Fitting a minibinder to an acidic DUF1292 protein

A phenylalanine projects from a helix of the target, a DUF1292 domain-containing protein from Bacillaceae, with a tryptophan about two turns away and acidic residues around them. The starting design, a minibinder of 86 residues, laid its first helix against this surface and paired its third strand with a neighbouring target strand. All structures and changes in binding described here were predicted by computation, and none was measured.

The target sequence was: MNIKETDLLREKYGSEITLYDEEDQEHLFHLLMELEFDGKHYAYFQSPDAEEGEIEVLKVEQLADGELELRYIDDNEWEDASEIFDIWTNKYD

The starting binder sequence was: SELDALSPRDRRKYLFAARMFYFFGLPIIESARAAGATVTLVVRPRRERDEEDEDEDGLRLVFIGDLIIERDGEERIIRWRARFHR

Backbone model:
């Protein structure tokens, strides 16, 4: 299984990333880690908006113009993100 | 226990949350242990009201992680949350 850590978002935007939700409300996310597997790219954030310390997992998608977009993952995708995370982090046991 | 009441799917969400809390908490855990502290991570589910993710009662399952650092009779708690959308 070829899971790798990447820094694609970090190199382009740094460790603090501003995103807009469906209501155009601004949210600041602190980037913790990015993992890539099989064309899927997940980013793990700490979100301070509601309460400091909330961890979020978002999917990173590349747009046609080369820009990156983050979106919430659905129920099917969180299982993939969980499995990829589990396999990757078990390397440090 | 509260964990026994979780569906198999929600139990997998619990484990994912716990692994994230532990992994992203490792720098704090290792630093505290090097300073002689006892470190405990406690992860539990909590039902919170969430209008976007409706199960029948309008509550959504979140996971609370408390990293309890104890040294020389004093206790410090660092708290995290994980919420799974949709």
């Amino acid at each position: 299984m070829n899971i790798k850590e990447t820094d694609l978002l970090r190199e382009k935007y740094g460790s603090e990333i501003t995103l807009y939700d469906e209501e155009d409300q601004e949210h600041l996310f602190h980037l913790l880690m990015e993992l890539e597997f099989d064309g899927k790219h997940y980013a793990y954030f700490q979100s301070p908006d509601a309460e400091e310390g909330e961890i979020e997992v978002l999917k990173v998608e590349q747009l046609a113009d080369g820009e990156l977009e983050l979106r919430y993952i659905d129920d099917n995708e969180w299982e993939d993100a969980s499995e990829i995370f589990d396999i990757w982090t078990n390397k440090y046991d | 226990s509260e964990l026994d009441a979780l569906s198999p799917r929600d139990r997998r969400k619990y484990l994912f949350a716990a692994r994230m809390f532990y992994f992203f908490g490792l720098p704090i855990i290792e630093s505290a242990r090097a300073a002689g502290a006892t470190v405990t991570l406690v992860v539990r589910p909590r039902r919170e009201r969430d209008e976007e993710d409706e199960d029948e009662d309008g509550l959504r399952l979140v996971f609370i992680g408390d990293l309890i650092i104890e040294r020389d009779g004093e206790e410090r708690i660092i708290r995290w949350r994980a919420r799974f959308h949709r």

The first trial changed phenylalanine 24 to tyrosine in the binder's first helix, and was predicted to be very harmful. Phe24 had rested among the target's Leu32, Met33, Tyr44 and Phe85, whereas the variant could not be placed reliably on the target. Tyrosine adds only a hydroxyl, which suggests that this greasy patch lacked either room or a hydrogen-bonding partner for it.

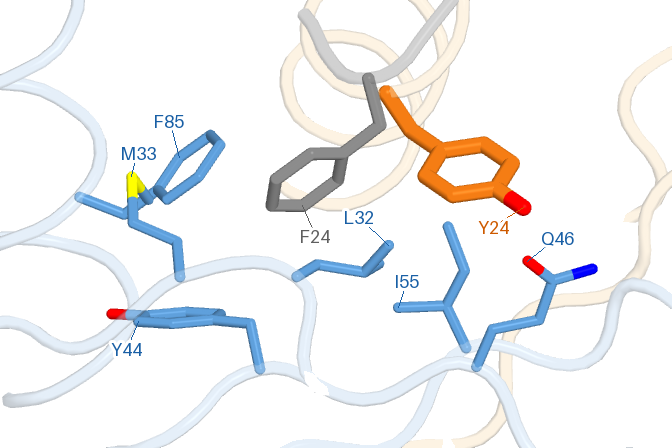
Phenylalanine 24 to tyrosine, overlaid on the earlier pose near the target's Leu32, Met33, Tyr44 and Phe85, with the old side chain gray, the new one orange and target residues blue. The close-ups each come from a single predicted structure, whose polar contacts are dashed; a bond that most other predictions lack is treated as absent in the text.

The second trial changed tryptophan 80 to lysine in the binder's third strand, and was expected to enhance affinity greatly. The tryptophan had lain against the target's Gly53. Lysine kept that contact, reached Gln46 and donated a hydrogen bond to the backbone of Asp49. A flexible, positive side chain probably suited this acidic loop better than a rigid ring. Elsewhere, the binder's Arg76 and Ile78 engaged the target's Glu51 and its Phe24 reached Ile55, although its Phe16 left Val57. This variant became the best design so far.

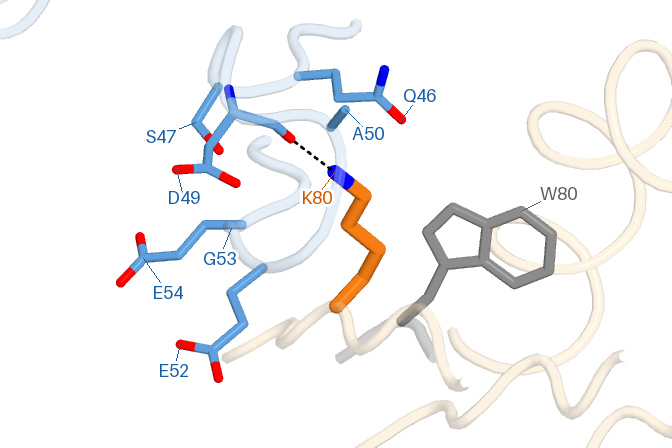
Tryptophan 80 to lysine, near the target's Gln46, Asp49 and Gly53.

The third trial combined lysine 13 to leucine and phenylalanine 23 to arginine in the first helix with arginine 79 to tyrosine in the third strand. A large loss of affinity was predicted. Lys13 had touched the target's Trp78, Phe23 had covered Met33, Phe85 and Thr89, and Arg79 had formed backbone hydrogen bonds with Glu51 and Gly53. No dependable binding mode remained. Putting a charge on a largely nonpolar patch was a plausible cause, but the replacements were not tested separately.

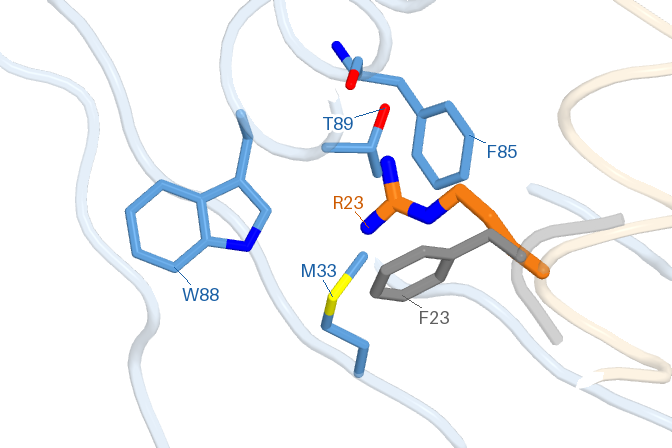
Phenylalanine 23 to arginine, overlaid on the earlier pose near the target's Met33, Phe85 and Thr89.

In the fourth trial, phenylalanine 16 to tyrosine in the first helix, glutamate 54 to valine in a binder loop and lysine 80 to arginine were together expected to reduce affinity sharply. Phe16 had nestled against the target's Tyr44, Ala81, Ser82 and Phe85, while the binder's Glu54 had made no lasting contact. The variant's position on the target was uncertain. An added hydroxyl at 16 or a broader charged tip at 80 might have fitted poorly, though neither could be singled out.

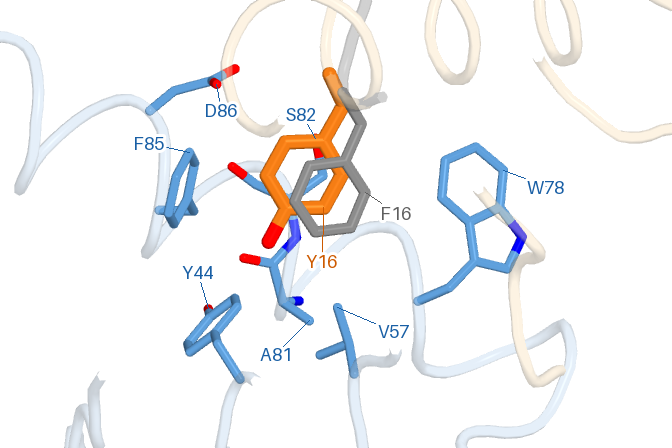
Phenylalanine 16 to tyrosine, overlaid on the earlier pose near the target's Tyr44, Ala81, Ser82 and Phe85.

Isoleucine 78 to asparagine, in the third strand, was the fifth trial and was predicted to be very harmful. The isoleucine had leaned on the target's Glu51, and without it no convincing complex emerged. Isoleucine favors strands much more than asparagine does, so the replacement may have unsettled the strand that paired with the target.

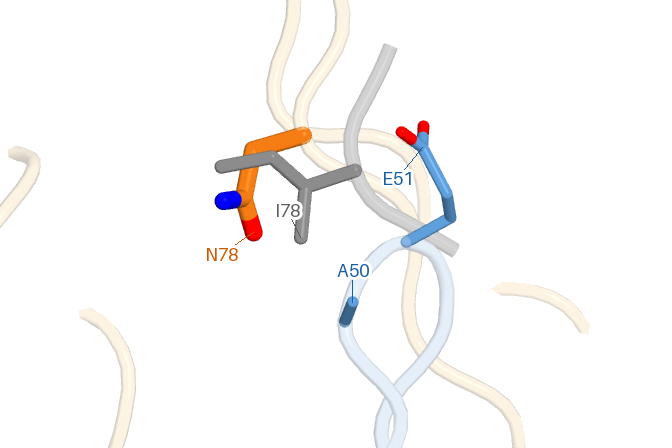
Isoleucine 78 to asparagine, near the target's Ala50 and Glu51.

The sixth trial brought together lysine 13 to tryptophan, lysine 80 to glutamate and, in the binder's terminal loop, histidine 85 to tyrosine. Predicted affinity fell steeply. His85 had hydrogen-bonded to the target's Glu56 and touched Tyr72, but the variant had no reliable placement. Glutamate at 80 could not donate lysine's hydrogen bond and would face an acidic loop, while tryptophan at 13 added bulk beside the target's Trp78. Any of the changes could have contributed.

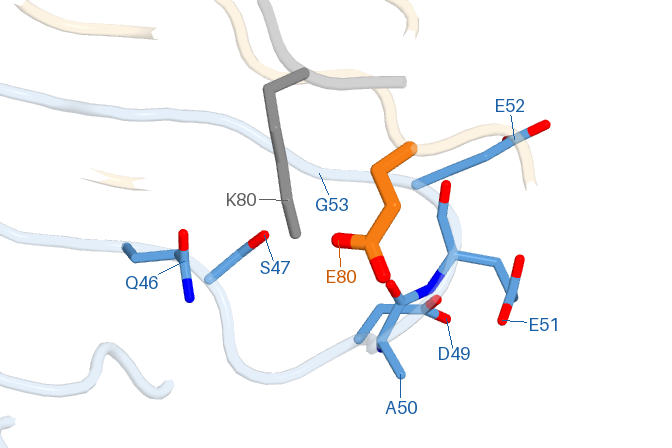
Lysine 80 to glutamate, overlaid on the earlier pose near the target's Gln46, Asp49, Glu51 and Glu52.

The seventh trial, isoleucine 28 to glutamate in the first helix, was expected to reduce affinity. Neither side chain touched the target consistently. However, the binder's Arg76 and Ile78 lost hold of the target's Glu51, and its Arg79 lost the backbone hydrogen bond to Gly53. The effect appeared indirect, perhaps arising from altered packing within the binder or from extra negative charge near an acidic partner.

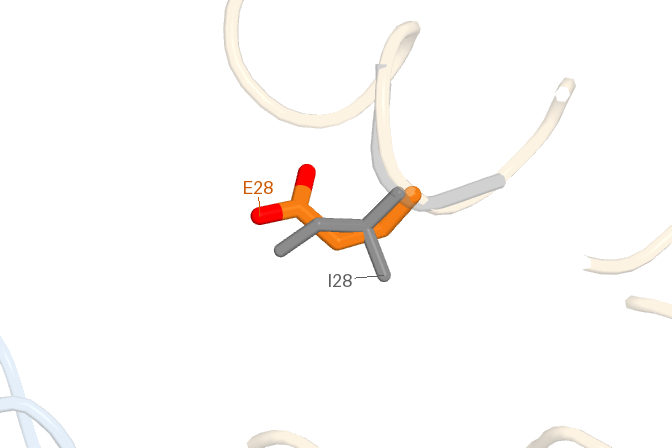
Isoleucine 28 to glutamate, with no target residue close enough to be drawn.

For the eighth trial, alanine 82 to serine in the third strand, the prediction was a large reduction in affinity. Both residues only grazed the target's Ile55. Farther away, the binder's Arg9 and Arg12 came off the target's Trp78, and its His85 lost the hydrogen bond to Glu56. A hydroxyl may have been unwelcome in a nonpolar setting, but the local contacts did not explain so large an effect.

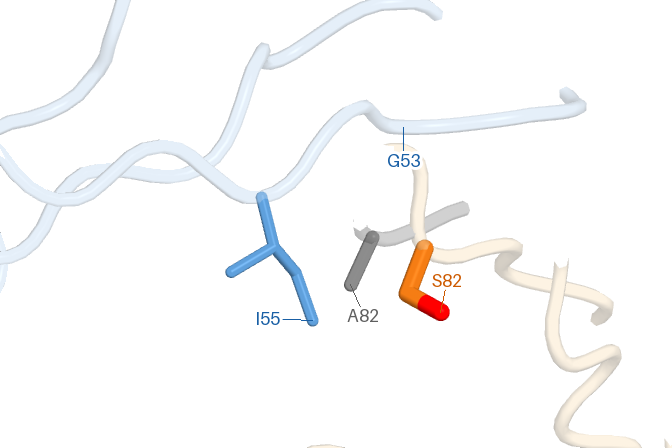
Alanine 82 to serine, near the target's Gly53 and Ile55.

The ninth trial joined phenylalanine 24 to methionine, isoleucine 78 to lysine and, at the binder's end, arginine 86 to glutamine. The set was predicted to be very harmful, and gave no trustworthy complex. Methionine lacked the flat ring that had spanned the target's hydrophobic patch, and lysine lacked isoleucine's strand-favoring branch. Arg86 had merely brushed the target's Asp75. The first two replacements were therefore the likelier causes, though this was not tested.

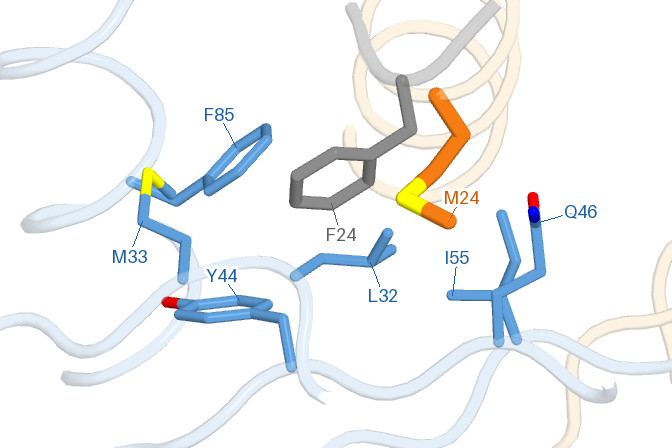
Phenylalanine 24 to methionine, overlaid on the earlier pose near the target's Leu32, Met33, Tyr44, Ile55 and Phe85.

Lysine 13 to leucine, phenylalanine 16 to leucine and histidine 85 to aspartate made up the tenth trial, which was expected to reduce affinity greatly. Again the binder found no settled position. Leucine at 16 offered less surface to the target's Tyr44 and Phe85, leucine at 13 removed a positive charge, and aspartate replaced a hydrogen-bonding partner of the target's Glu56 with a like charge. Their individual costs remained unknown.

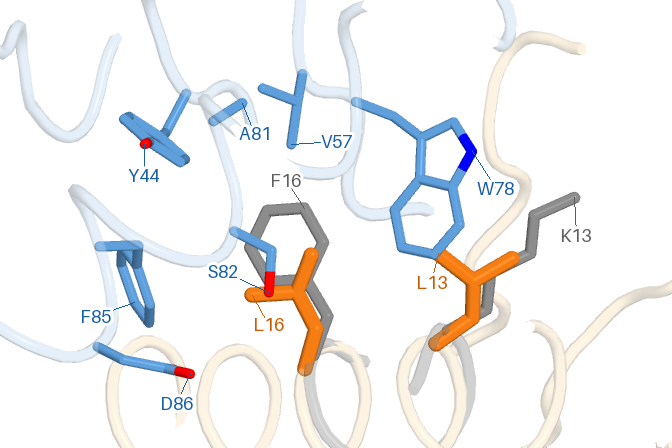
Phenylalanine 16 to leucine and lysine 13 to leucine, overlaid on the earlier pose near the target's Tyr44, Trp78 and Phe85.

The eleventh trial changed methionine 20 to tryptophan in the first helix, and was predicted to be very harmful. Methionine had fitted among the target's Tyr44, Ile55, Val57 and Phe85, whereas the variant could not be docked with confidence. Both residues are hydrophobic, so the bulk and rigidity of the double ring were the probable obstacles.

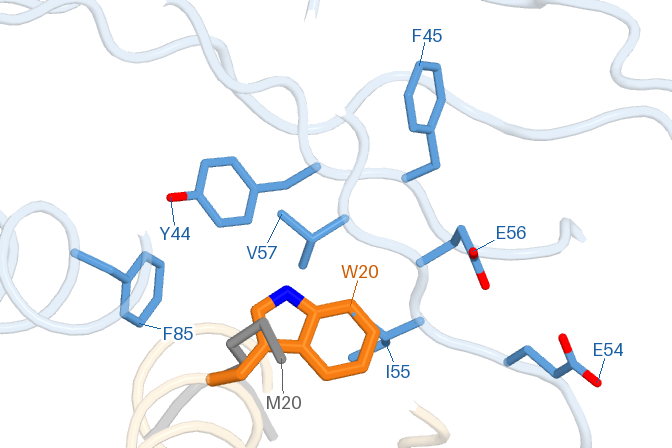
Methionine 20 to tryptophan, overlaid on the earlier pose near the target's Tyr44, Ile55, Val57 and Phe85.

A steep drop in affinity was predicted for the twelfth trial, arginine 9 to glutamate near the start of the first helix. Arg9 had formed salt bridges with the target's Asp75 and Glu79, hydrogen-bonded to the Asp75 backbone and touched Trp78. Reversing its charge presumably turned attraction into repulsion, and no reliable complex was obtained.

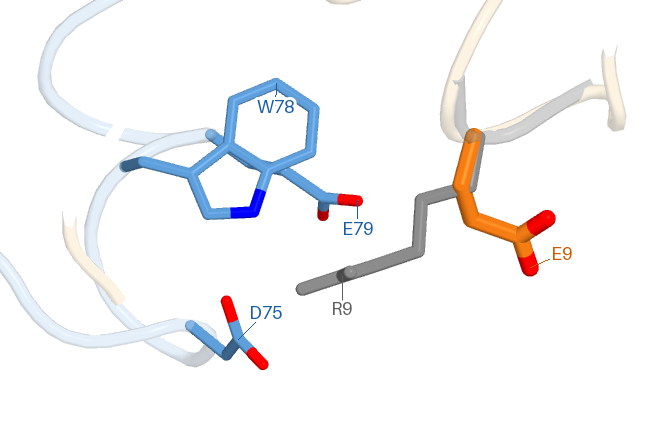
Arginine 9 to glutamate, overlaid on the earlier pose near the target's Asp75, Trp78 and Glu79.

The thirteenth trial combined lysine 13 to arginine, methionine 20 to leucine and alanine 82 to leucine, and was expected to enhance affinity. Arg13 stayed against the target's Trp78 and added a salt bridge to Asp75. Leu20 kept Ile55 and Phe85 but gave up Tyr44 and Val57, while Leu82 lightly touched Ile55 and Val57. The binder's Arg12, Phe16 and Lys80 gained packing against Glu79, Trp78 and Ile55 respectively, as Arg9 lost its backbone hydrogen bond and its contacts with Trp78 and Glu79. The new salt bridge may have helped, but no replacement could be credited alone. All three were carried forward in the new best design so far.

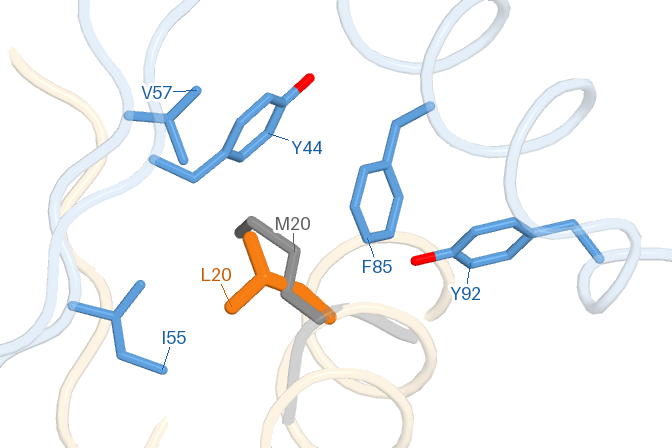
Methionine 20 to leucine, near the target's Tyr44, Ile55, Val57 and Phe85.

Lysine 80 to tyrosine, the fourteenth trial, was predicted to be very harmful. Tyrosine only skimmed the target's Gln46, Gly53 and Ile55, against which lysine had packed, and the hydrogen bond to the Asp49 backbone disappeared. A new contact between the binder's Leu20 and the target's Tyr44 did not compensate. As with the original tryptophan, an aromatic ring seemed a poor substitute for a slender chain ending in a positive charge.

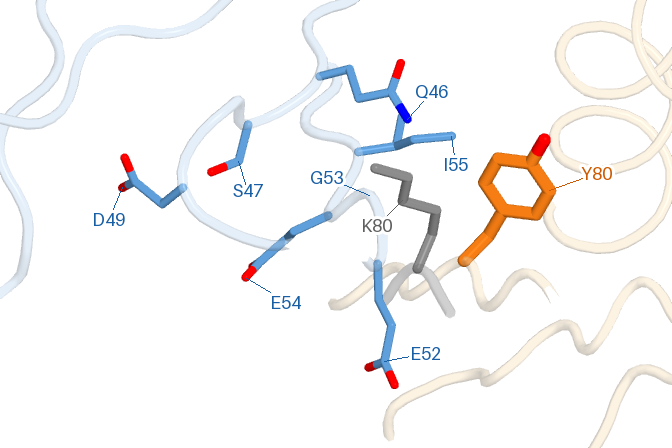
Lysine 80 to tyrosine, near the target's Gln46, Asp49, Gly53 and Ile55.

The fifteenth trial changed arginine 12 to leucine in the first helix, and was expected to reduce affinity severely. Arg12 had lain along the target's Glu79 and formed a salt bridge with it. With leucine, the binding mode became uncertain. Leucine suits a helix well, so the missing charge or reach was the likelier explanation.

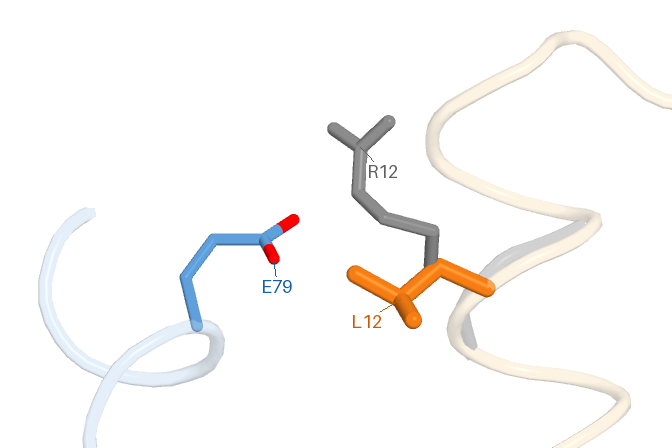
Arginine 12 to leucine, overlaid on the earlier pose near the target's Glu79.

In the sixteenth trial, arginine 12 to asparagine was predicted to be very harmful. Asparagine is polar but short and neutral, so it could not reproduce the salt bridge to the target's Glu79, and this variant also lacked a dependable placement. Together, the two replacements suggested that the position needed a long, positive side chain.

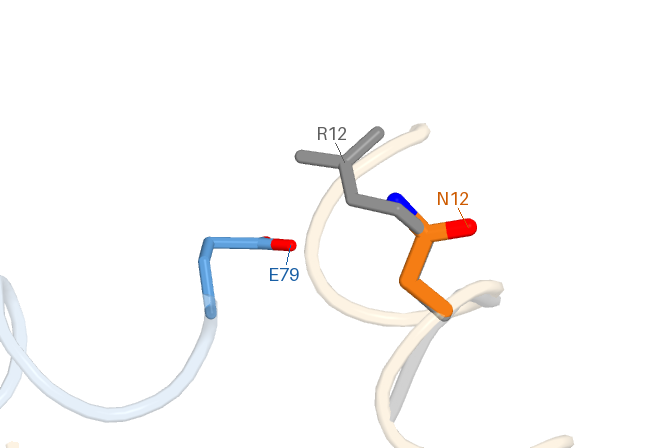
Arginine 12 to asparagine, overlaid on the earlier pose near the target's Glu79.

The seventeenth trial, arginine 19 to glutamate in the first helix, was expected to reduce affinity greatly. Arg19 had rested on the target's Phe85 and formed a salt bridge with Asp86. Glutamate would set a negative charge against that aspartate, which probably explains why no convincing complex was found.

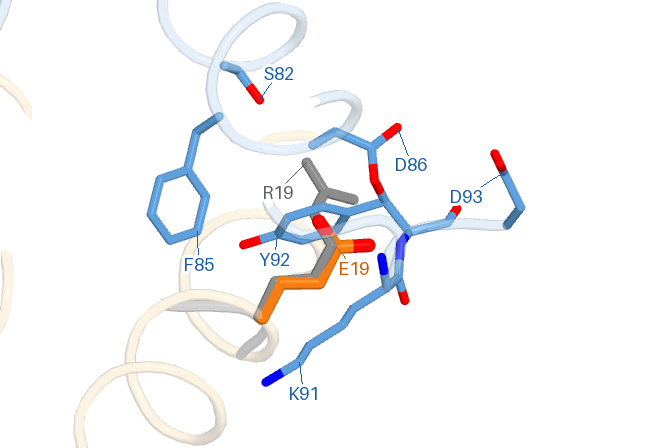
Arginine 19 to glutamate, overlaid on the earlier pose near the target's Phe85 and Asp86.

The best design overall came from the thirteenth trial. It carried tryptophan 80 to lysine, lysine 13 to arginine, methionine 20 to leucine and alanine 82 to leucine. Its interface was modelled with confidence, and its predicted binding was much better than that of the starting design.

The final sequence was: SELDALSPRDRRRYLFAARLFYFFGLPIIESARAAGATVTLVVRPRRERDEEDEDEDGLRLVFIGDLIIERDGEERIIRKRLRFHR

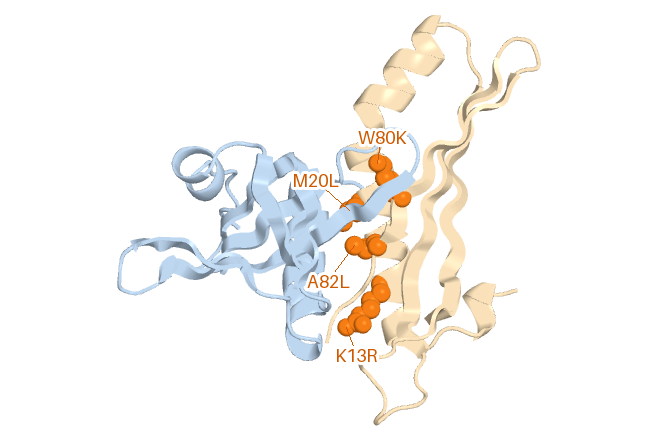
The whole final complex, with the target pale blue, the binder pale orange and side chains that differ from the start shown as orange spheres.

The predictions favored a hydrophobic helix face over the target's Phe85 and nearby Leu32, Met33, Tyr44 and Ile55. The binder supplied this with phenylalanines at 16, 21, 23 and 24 and a medium-sized nonpolar residue at 20. Around it they favored long, positive side chains, with the binder's Arg12, Arg13 and Arg19 meeting the target's Glu79, Asp75 and Asp86. Along the strand, they favored backbone pairing from binder positions 79 and 81 to the target's Glu51, Gly53 and Ile55, supported by isoleucine at 78 and by lysine at 80 reaching the Asp49 backbone. The preferences at 13, 16, 23 and 82 rested partly or wholly on combined replacements, and position 21 was never varied. Predicted affinity suffered from a hydroxyl at binder position 24 or 82, tryptophan at 20, asparagine at 78, aromatic rings at 80, neutral residues at 12, and glutamate at 9, 19 or 28.